Client: The target is thioredoxin-dependent peroxiredoxin: MSGILRAGARVPPFTLPDRQGSKVSLDHLLMAGPVVLDFVRGAWCAYGEESLAQFASAYDRITTLGAKAVAIAPHGRPAHAGDALPMPELIDMDMKVARAFGLAFDLPAELRTRYLALGYTPPRTQIAGSFLVPIPATYLIDPDGLVVLAYVSVDYRTRFDSESLITALQALTVRRKTGERAARQLVMGRRRARHAV

The starting minibinder is: MTLEELAEELSLKLNKEIEKDGESFYVDVSPSYKDGKPVIEVRIYNMLNGKKFQLPSIEFPPEEENIVENVLKIVKGFKSLFL

The two are predicted to dock like this:
Amino acid sequence: MSGILRAGARVPPFTLPDRQGSKVSLDHLLMAGPVVLDFVRGAWCAYGEESLAQFASAYDRITTLGAKAVAIAPHGRPAHAGDALPMPELIDMDMKVARAFGLAFDLPAELRTRYLALGYTPPRTQIAGSFLVPIPATYLIDPDGLVVLAYVSVDYRTRFDSESLITALQALTVRRKTGERAARQLVMGRRRARHAV
Amino acid sequence: MTLEELAEELSLKLNKEIEKDGESFYVDVSPSYKDGKPVIEVRIYNMLNGKKFQLPSIEFPPEEENIVENVLKIVKGFKSLFL
Repeated sequence: MSGILRAGARVPPFTLPDRQGSKVSLDHLLMAGPVVLDFVRGAWCAYGEESLAQFASAYDRITTLGAKAVAIAPHGRPAHAGDALPMPELIDMDMKVARAFGLAFDLPAELRTRYLALGYTPPRTQIAGSFLVPIPATYLIDPDGLVVLAYVSVDYRTRFDSESLITALQALTVRRKTGERAARQLVMGRRRARHAV
Repeated sequence: MTLEELAEELSLKLNKEIEKDGESFYVDVSPSYKDGKPVIEVRIYNMLNGKKFQLPSIEFPPEEENIVENVLKIVKGFKSLFL
């Protein structure tokens, strides 16, 4: 079982379908810039829906700073839900991606009846008797696949502060521009040294 | 201080703090290496109705500040799910 993925780690690769069945790959998203991943509990959970709404409210700022943002859930939101999300919702039906990030745990049998009554359906796994539940989390991943920020909400009632995410995105933008300027200056310095002979 | 000595010290300190608020959770802290770099692995357990239940682990570089505080936040979050 993978441990909880933290800042400084390499992100596991994945490809997941969106609600329309189209495949979305993390590597492809990273070709366009930084990626924000929002792992959510699902529509069965009111706190999960509140957290997703808060993430969605930051979407325009995230994309203006050059990042792609996606939500990841074990089940898609019901088709009759009228409120479209501004970002893609990726379906991690067997929770394979959440498990790779360390964002799944097996719920003790004593609590399972409560979750079923709330409308949760655990994913099928090859492990008989398992009942996986997702841990909500928000990740910022740089274009090289390095986790820059990881906010893991084991207590799903706590709210993520989007300002920390925005600050981290702003810092990534500054580092990229600084690196590009330094690379141009190095190339120019080598050209001058060659011609100054 | 060796990596083994640090892991032992963290294990004792964490379990002492965790037990203050109830006795069903504990951690096992061990030294490890990933890609040639030392890490502290914290495995989290819950004893529920006499059964041992393993929760997701978490890893830290040994130089990380606030390992105890970060682990206690995670354990508190799991406790809230089981209460």

Consultant: Every structure and outcome here is computed, not measured in an assay.

Client: Assess whether the binder edits Phe60Lys+Glu64Ser+Gly77His damage binding.

Consultant: They do; predicted binding suffers badly. In the starting design, the binder's Phe60 rests against target Arg6, Glu64 forms a salt bridge with that arginine, and Gly77 grazes target Val154 and Asp155. The variant has no reliable placement. Trading an acid for a nearby positive charge could repel Arg6, and histidine could crowd the helix face, but the causes can't be separated. The starting design remains the reference.

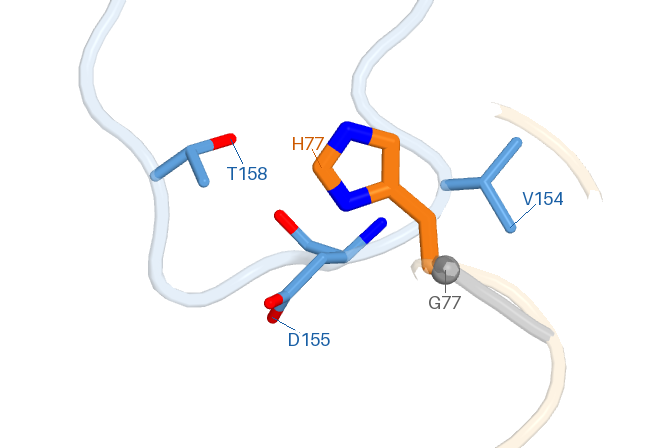
Gly77His, overlaid on the earlier pose near target Val154, Asp155 and Thr158, with the old side chain gray, the new one orange and target residues blue. Here and below, any dashes link polar atoms that lie close in one sampled model; a bond that most other predictions lack is treated as absent in the text.

Client: Is Glu59Asn bad news for binding?

Consultant: No, good news: predicted binding rises. This binder strand residue hydrogen bonds to target Arg6 through its backbone both before and after. The edit shortens the side chain and removes a charge, but the contacts don't explain the gain. Asn59 joins the reference.

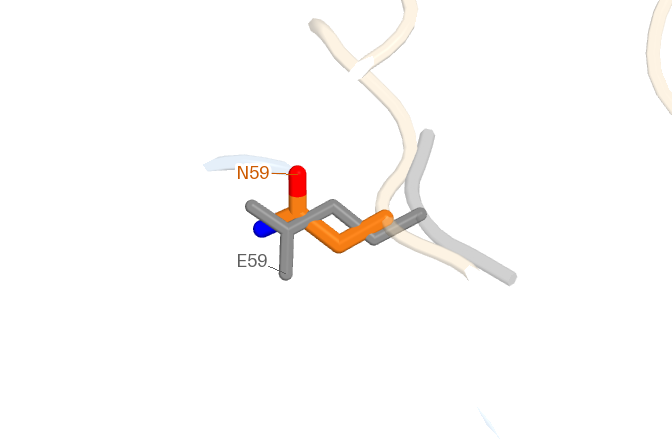
Glu59Asn, with no target residue close enough to draw.

Client: My colleague thinks Ser57Ile binds more poorly than the reference. Is that true?

Consultant: The prediction agrees, by a wide margin. Isoleucine keeps this binder loop's backbone hydrogen bond with target Ile4 and adds contact with target Met1, but the binder's Ile74 loses target Val154. A bulky, branched residue here may disturb how the rest of the binder sits. Ser57 stays.

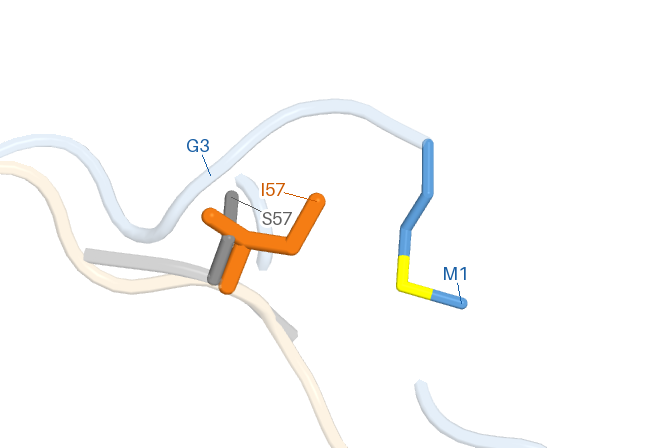
Ser57Ile beside target Met1 and Gly3.

Client: Assess whether Lys73Leu harms binding.

Consultant: It does; predicted binding falls sharply. Neither residue at this position in the binder's second helix makes a lasting target contact, yet the pose moves. Binder Phe53 gains target Pro108, while Leu48 loses it and Phe78 loses target Ile135 and Val154. The effect seems indirect, and the reference keeps lysine.

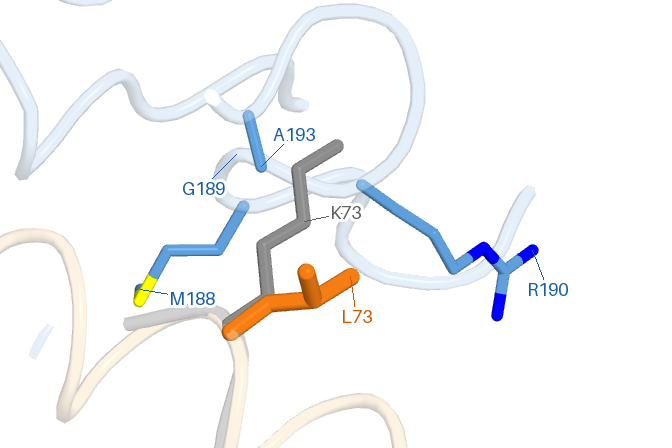
Lys73Leu, with the old binder overlaid on the new pose near target Met188, Gly189, Arg190 and Ala193.

Client: Does Phe82Met spell trouble?

Consultant: Yes, modelled binding suffers. Near the end of that helix, the binder's Phe82 lies against target Pro108. Methionine instead touches target Phe105 and Leu111, and its backbone hydrogen bonds to Tyr115. Other contacts appear, but neighboring binder Leu81 loses target Tyr156. A rigid ring may support this end of the helix better than a flexible chain, so Phe82 stays.

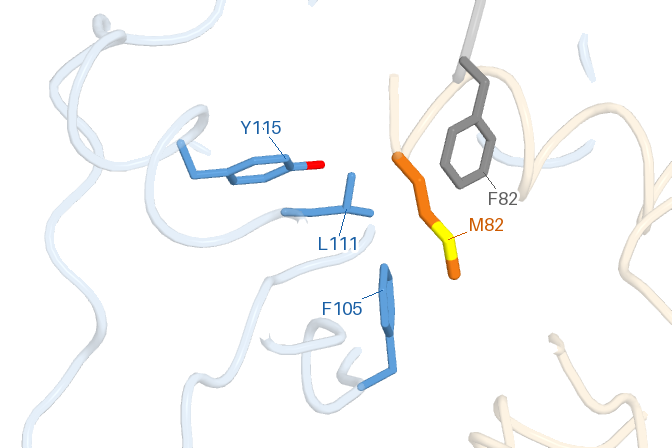
Phe82Met, with the old binder overlaid on the new pose beside target Phe105, Leu111 and Tyr115.

Client: Is my colleague right that Phe60Trp binds more poorly?

Consultant: Yes, it is predicted to be much weaker. Either ring lies against target Arg6, but with tryptophan the binder loses Asn59's backbone bond to Arg6 and Ile74's contact with target Val154. Binder Ser80 does gain a hydrogen bond to target Arg157. Aromatic rings suit arginine, but this one is probably too large. The reference is unchanged.

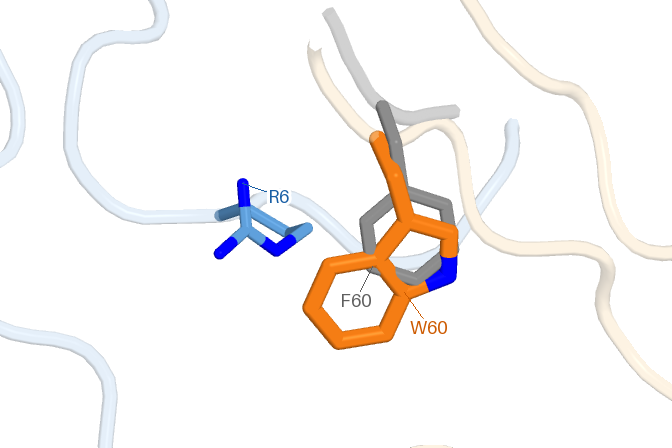
Phe60Trp next to target Arg6.

Client: Assess whether Phe53Trp+Ile58Met+Phe78Leu damages binding.

Consultant: It does; computed binding declines. The binder's Trp53 reaches target Pro108 and Arg112, where phenylalanine has no consistent contact in this reference. However, Met58 only brushes target Arg6, which isoleucine leans on, and Asn59's backbone bond goes. Leu78 keeps target Val154 but loses Phe105 and Ile135. Underfilling that hydrophobic patch is a plausible cost, though no edit is tested alone. None is kept.

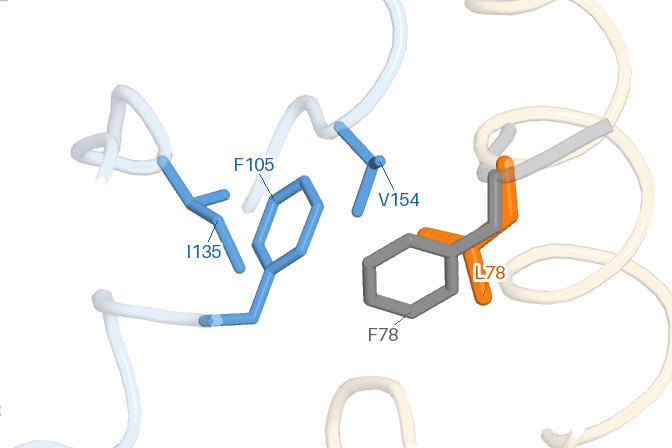
Phe78Leu facing target Phe105, Ile135 and Val154.

Client: Is Pro56Val+Ile74Asn+Leu81Trp bad news?

Consultant: Yes, expected binding drops. The binder's Trp81 keeps leucine's contacts with target Phe105 and Tyr156, adds Tyr115 and Val133, and hydrogen bonds to Val154's backbone. Meanwhile, binder Val56 holds target Ile4 but loses Phe105, and polar Asn74 gives up isoleucine's packing against Ile4 and Val154. The binder's Asn59 bond and Phe78's contact with target Ile135 also vanish. The losses may outweigh the gains, but no single edit can be blamed. The reference stands.

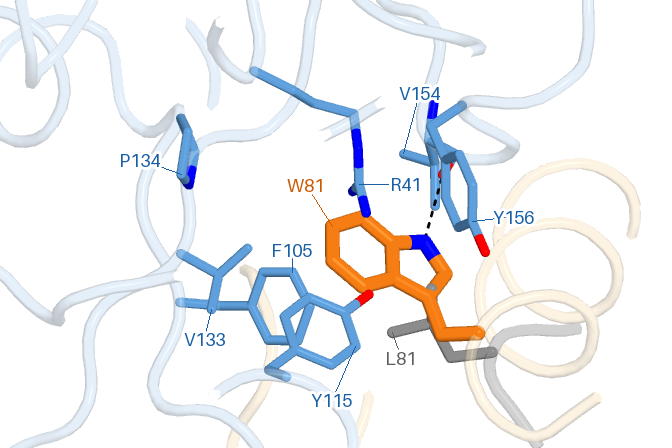
Leu81Trp among target residues including Phe105, Tyr115, Val133, Val154 and Tyr156.

Client: My colleague expects Leu81His to bind more poorly than the reference. What is your opinion?

Consultant: No, it is predicted to bind more strongly. Histidine preserves this binder position's packing against target Phe105 and Tyr156, while adding hydrogen bonds to Tyr115 and the backbone of Val154. Binder Leu48, Phe53 and Pro56 also pick up target Glu110, Pro108 and Gly102, respectively. The site seems to suit a ring that can both pack and satisfy polar partners, which leucine's side chain cannot do. His81 joins Asn59 in the reference.

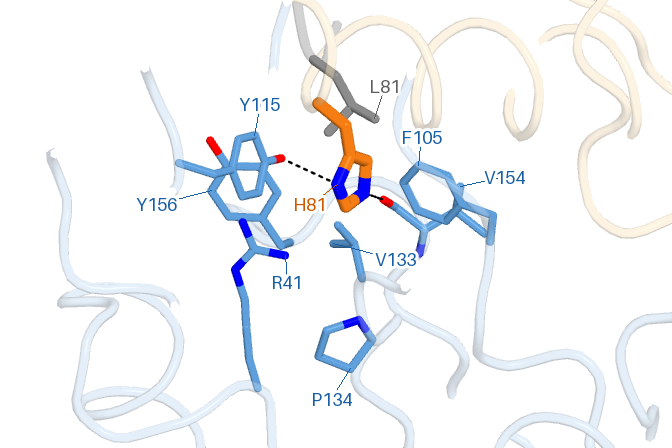
Leu81His surrounded by target residues including Phe105, Tyr115, Val154 and Tyr156.

Client: Assess whether Lys34Leu weakens binding.

Consultant: It doesn't; predicted binding is stable. This position in the binder's first strand has no persistent target contact with either side chain, which may be why losing the charge matters little. The reference stays as it is.

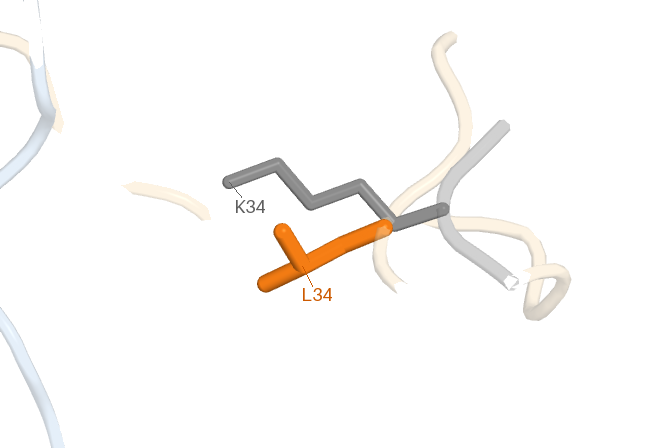
Lys34Leu, with no target residue near enough to show.

Client: Frankly, is Asn46Phe+Pro61Trp+Leu83Gln a problem?

Consultant: No, the prediction is neutral. The binder's Phe46 settles against target Pro108 and Leu111, where asparagine only skims Pro108. Trp61 lies on target Gly8, whereas proline just brushes Arg6. Binder residue 83 keeps its backbone bond to target Arg114, and Phe82 gains target Phe105. The extra contacts bring no clear benefit, and the edits aren't adopted.

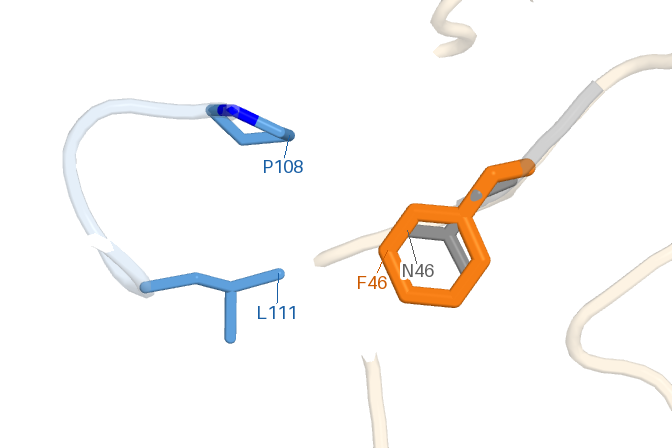
Asn46Phe beside target Pro108 and Leu111.

Client: Is it true, as my colleague thinks, that Ser80Pro binds more poorly?

Consultant: Yes, the predicted loss is large. The binder's Ser80 lightly touches the target stretch from Val154 to Arg157, and with proline no dependable pose emerges. Proline lacks the backbone hydrogen that a helix needs, so it probably distorts the segment carrying the binder's Phe78, His81 and Phe82. Serine stays.

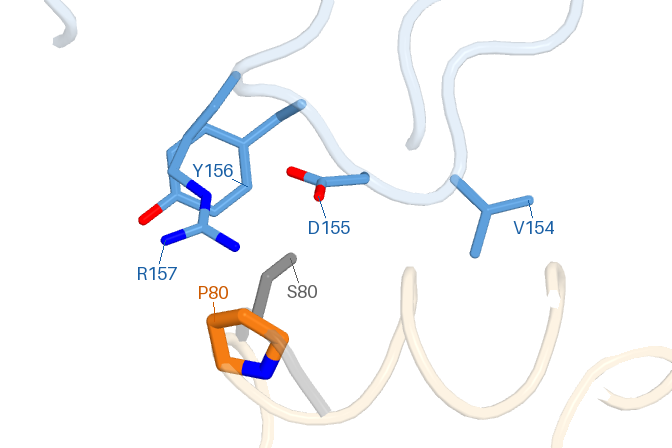
Ser80Pro, overlaid on the earlier pose near target Val154, Asp155, Tyr156 and Arg157.

Client: Assess whether Arg43Lys damages binding.

Consultant: It doesn't; modelled binding holds about level. The swap preserves the charge at a binder strand position with no regular target partner. Elsewhere, binder Phe82 gains target Phe105 and Leu48 loses target Glu110. The reference keeps arginine.

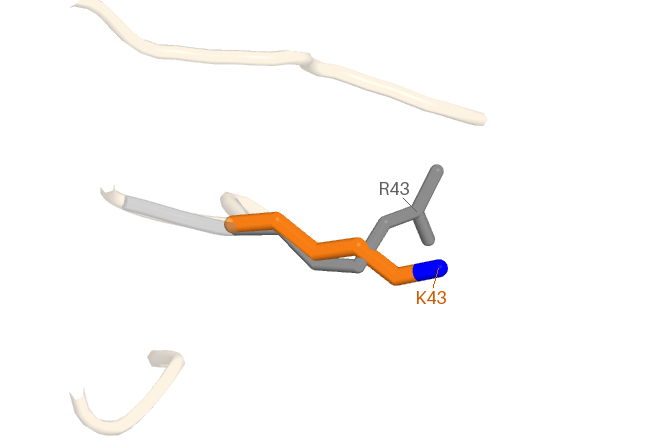
Arg43Lys, with no target residue within drawing range.

Client: Is Ile58Val bad news?

Consultant: No, it is computed to be neutral. Both branched side chains suit the binder's strand and rest against target Arg6, so isoleucine's extra carbon appears dispensable. The reference doesn't change.

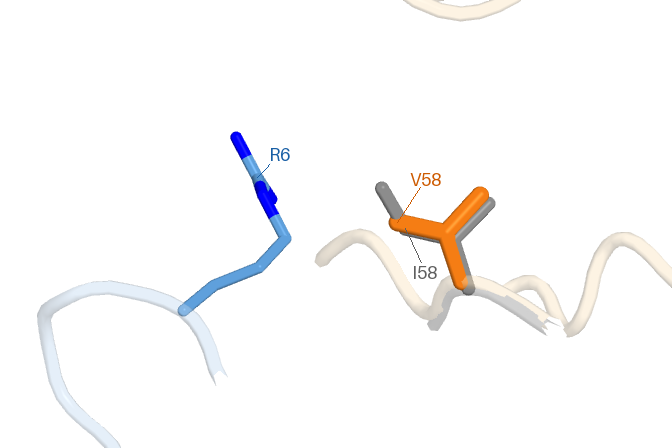
Ile58Val against target Arg6.

Client: My colleague suspects Phe53Leu binds more poorly. Does it?

Consultant: Yes, much more poorly in the prediction. Leucine still touches target Pro108 from the binder's third strand. Binder Ile74 loses target Val154, while Ser80 gains a hydrogen bond to target Asp155. An aromatic face may fit the proline ring better, though the contacts don't account for so large a drop. Phe53 stays.

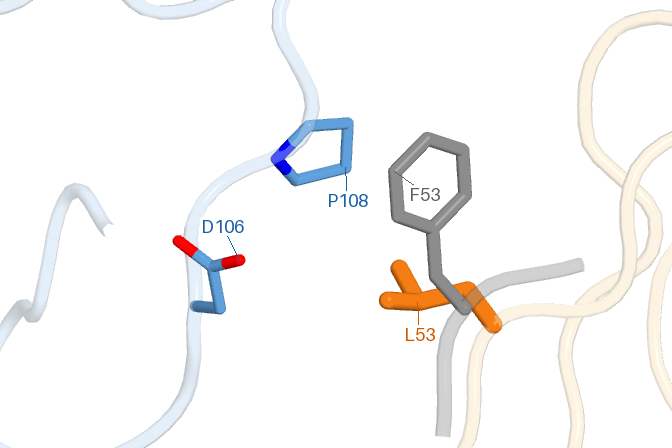
Phe53Leu near target Asp106 and Pro108.

Client: Assess whether Leu48Val+Phe60Leu+Ile74Arg hurts binding.

Consultant: It does; expected binding falls steeply. The binder's Val48 keeps target Pro108 but no longer reaches Glu110, and Leu60 hardly meets target Arg6, which phenylalanine packs against. Arg74 retains target Val154 and adds Ile4, but puts a charge between hydrophobic residues. Binder His81 also loses a hydrogen bond to target Tyr115. Any of these could contribute, and none of the edits is kept.

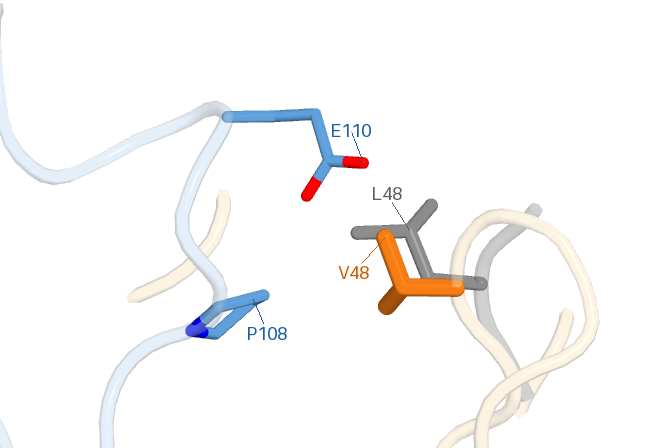
Leu48Val beside target Pro108 and Glu110.

Client: Does Ile58Asp spell trouble?

Consultant: Yes, predicted binding suffers. Aspartate replaces isoleucine's packing on target Arg6 with a salt bridge and also touches target Ile4. But Arg6 loses its other binder partners: Asn59's backbone, Phe60's ring and Glu64's charge. The new acid seems to draw the arginine out of a better arrangement. The reference keeps Ile58.

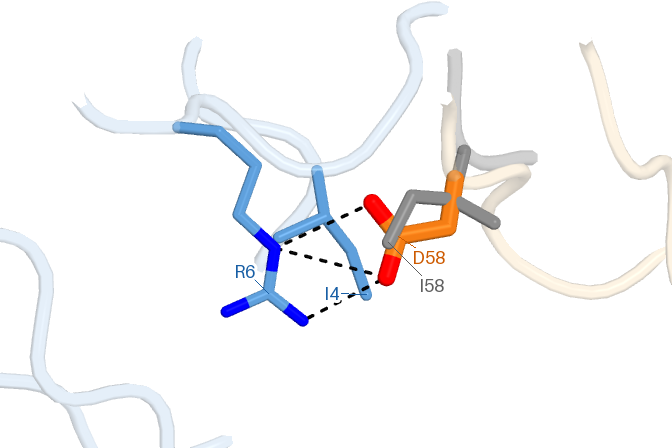
Ile58Asp with target Ile4 and Arg6.

Client: Is my colleague right that Lys34Leu+Ile58Val+Pro61Trp binds more poorly than the reference?

Consultant: No, it is predicted to bind more strongly. Where proline only grazes target Arg6, the binder's Trp61 lies across target Gly8 and Ala9 and hydrogen bonds to Ala7's backbone. Val58 maintains the packing on Arg6, and Leu34, previously out of steady contact, brushes Ala9. Binder Asp35 now engages target Arg10 and Leu48 reaches target Leu111, though a few contacts go, including binder Asn49's hydrogen bond to target Glu110.

Lys34Leu and Ile58Val are each neutral alone, and Pro61Trp appears in an earlier neutral step with other partners. The gain may therefore depend on the combination. All three enter the reference.

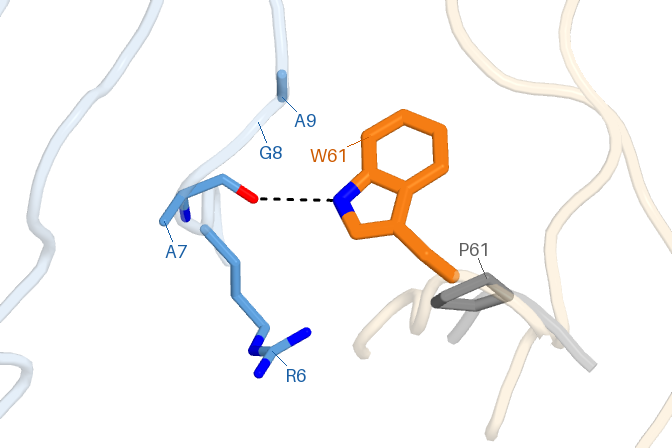
Pro61Trp along target Arg6, Ala7, Gly8 and Ala9.

Client: Which design is best overall?

Consultant: This latest reference, carrying Lys34Leu+Ile58Val+Glu59Asn+Pro61Trp+Leu81His. It is predicted to bind far better than the start, with a confidently modelled interface.

Its sequence is: MTLEELAEELSLKLNKEIEKDGESFYVDVSPSYLDGKPVIEVRIYNMLNGKKFQLPSVNFWPEEENIVENVLKIVKGFKSHFL

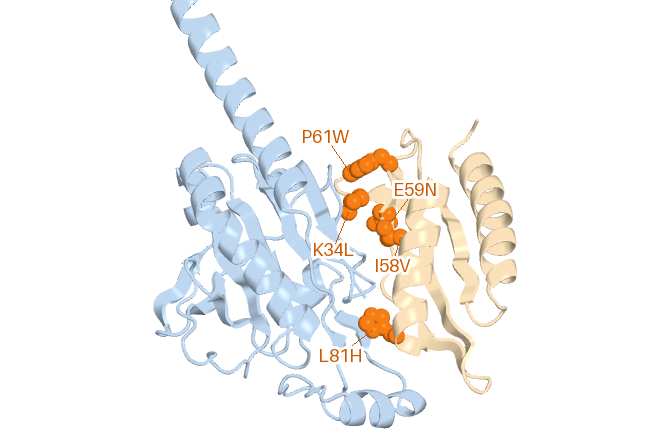
The final complex, with the target pale blue, the binder pale orange and side chains that differ from the start as orange spheres.

Client: What does this target want from a binder?

Consultant: Along the target's N-terminal loop, the predictions favor backbone hydrogen bonds from binder Ser57 and Asn59 to target Ile4 and Arg6. Around Arg6, they favor isoleucine or valine at binder position 58, phenylalanine at 60 and the acid of Glu64. Binder Trp61 and Asp35 extend that contact to target Arg10, with a predicted benefit seen only in combination with Leu34 and Val58.

Across target Phe105, Pro108, Leu111, Ile135 and Val154, they favor hydrophobic binder residues: Leu48, Leu55, Pro56 and the rings of Phe53, Phe78 and Phe82. Binder position 81 does best with histidine, which packs against the target's aromatic residues while hydrogen bonding to its Tyr115 and Val154.

In the binder, the predictions argue against isoleucine at 57, an acid at 58, tryptophan at 60, proline at 80, and giving up the ring at 53 or 82. They also disfavor replacing Lys73 with leucine, despite its lack of steady target contact. An added contact often fails to help when established ones are lost along with it.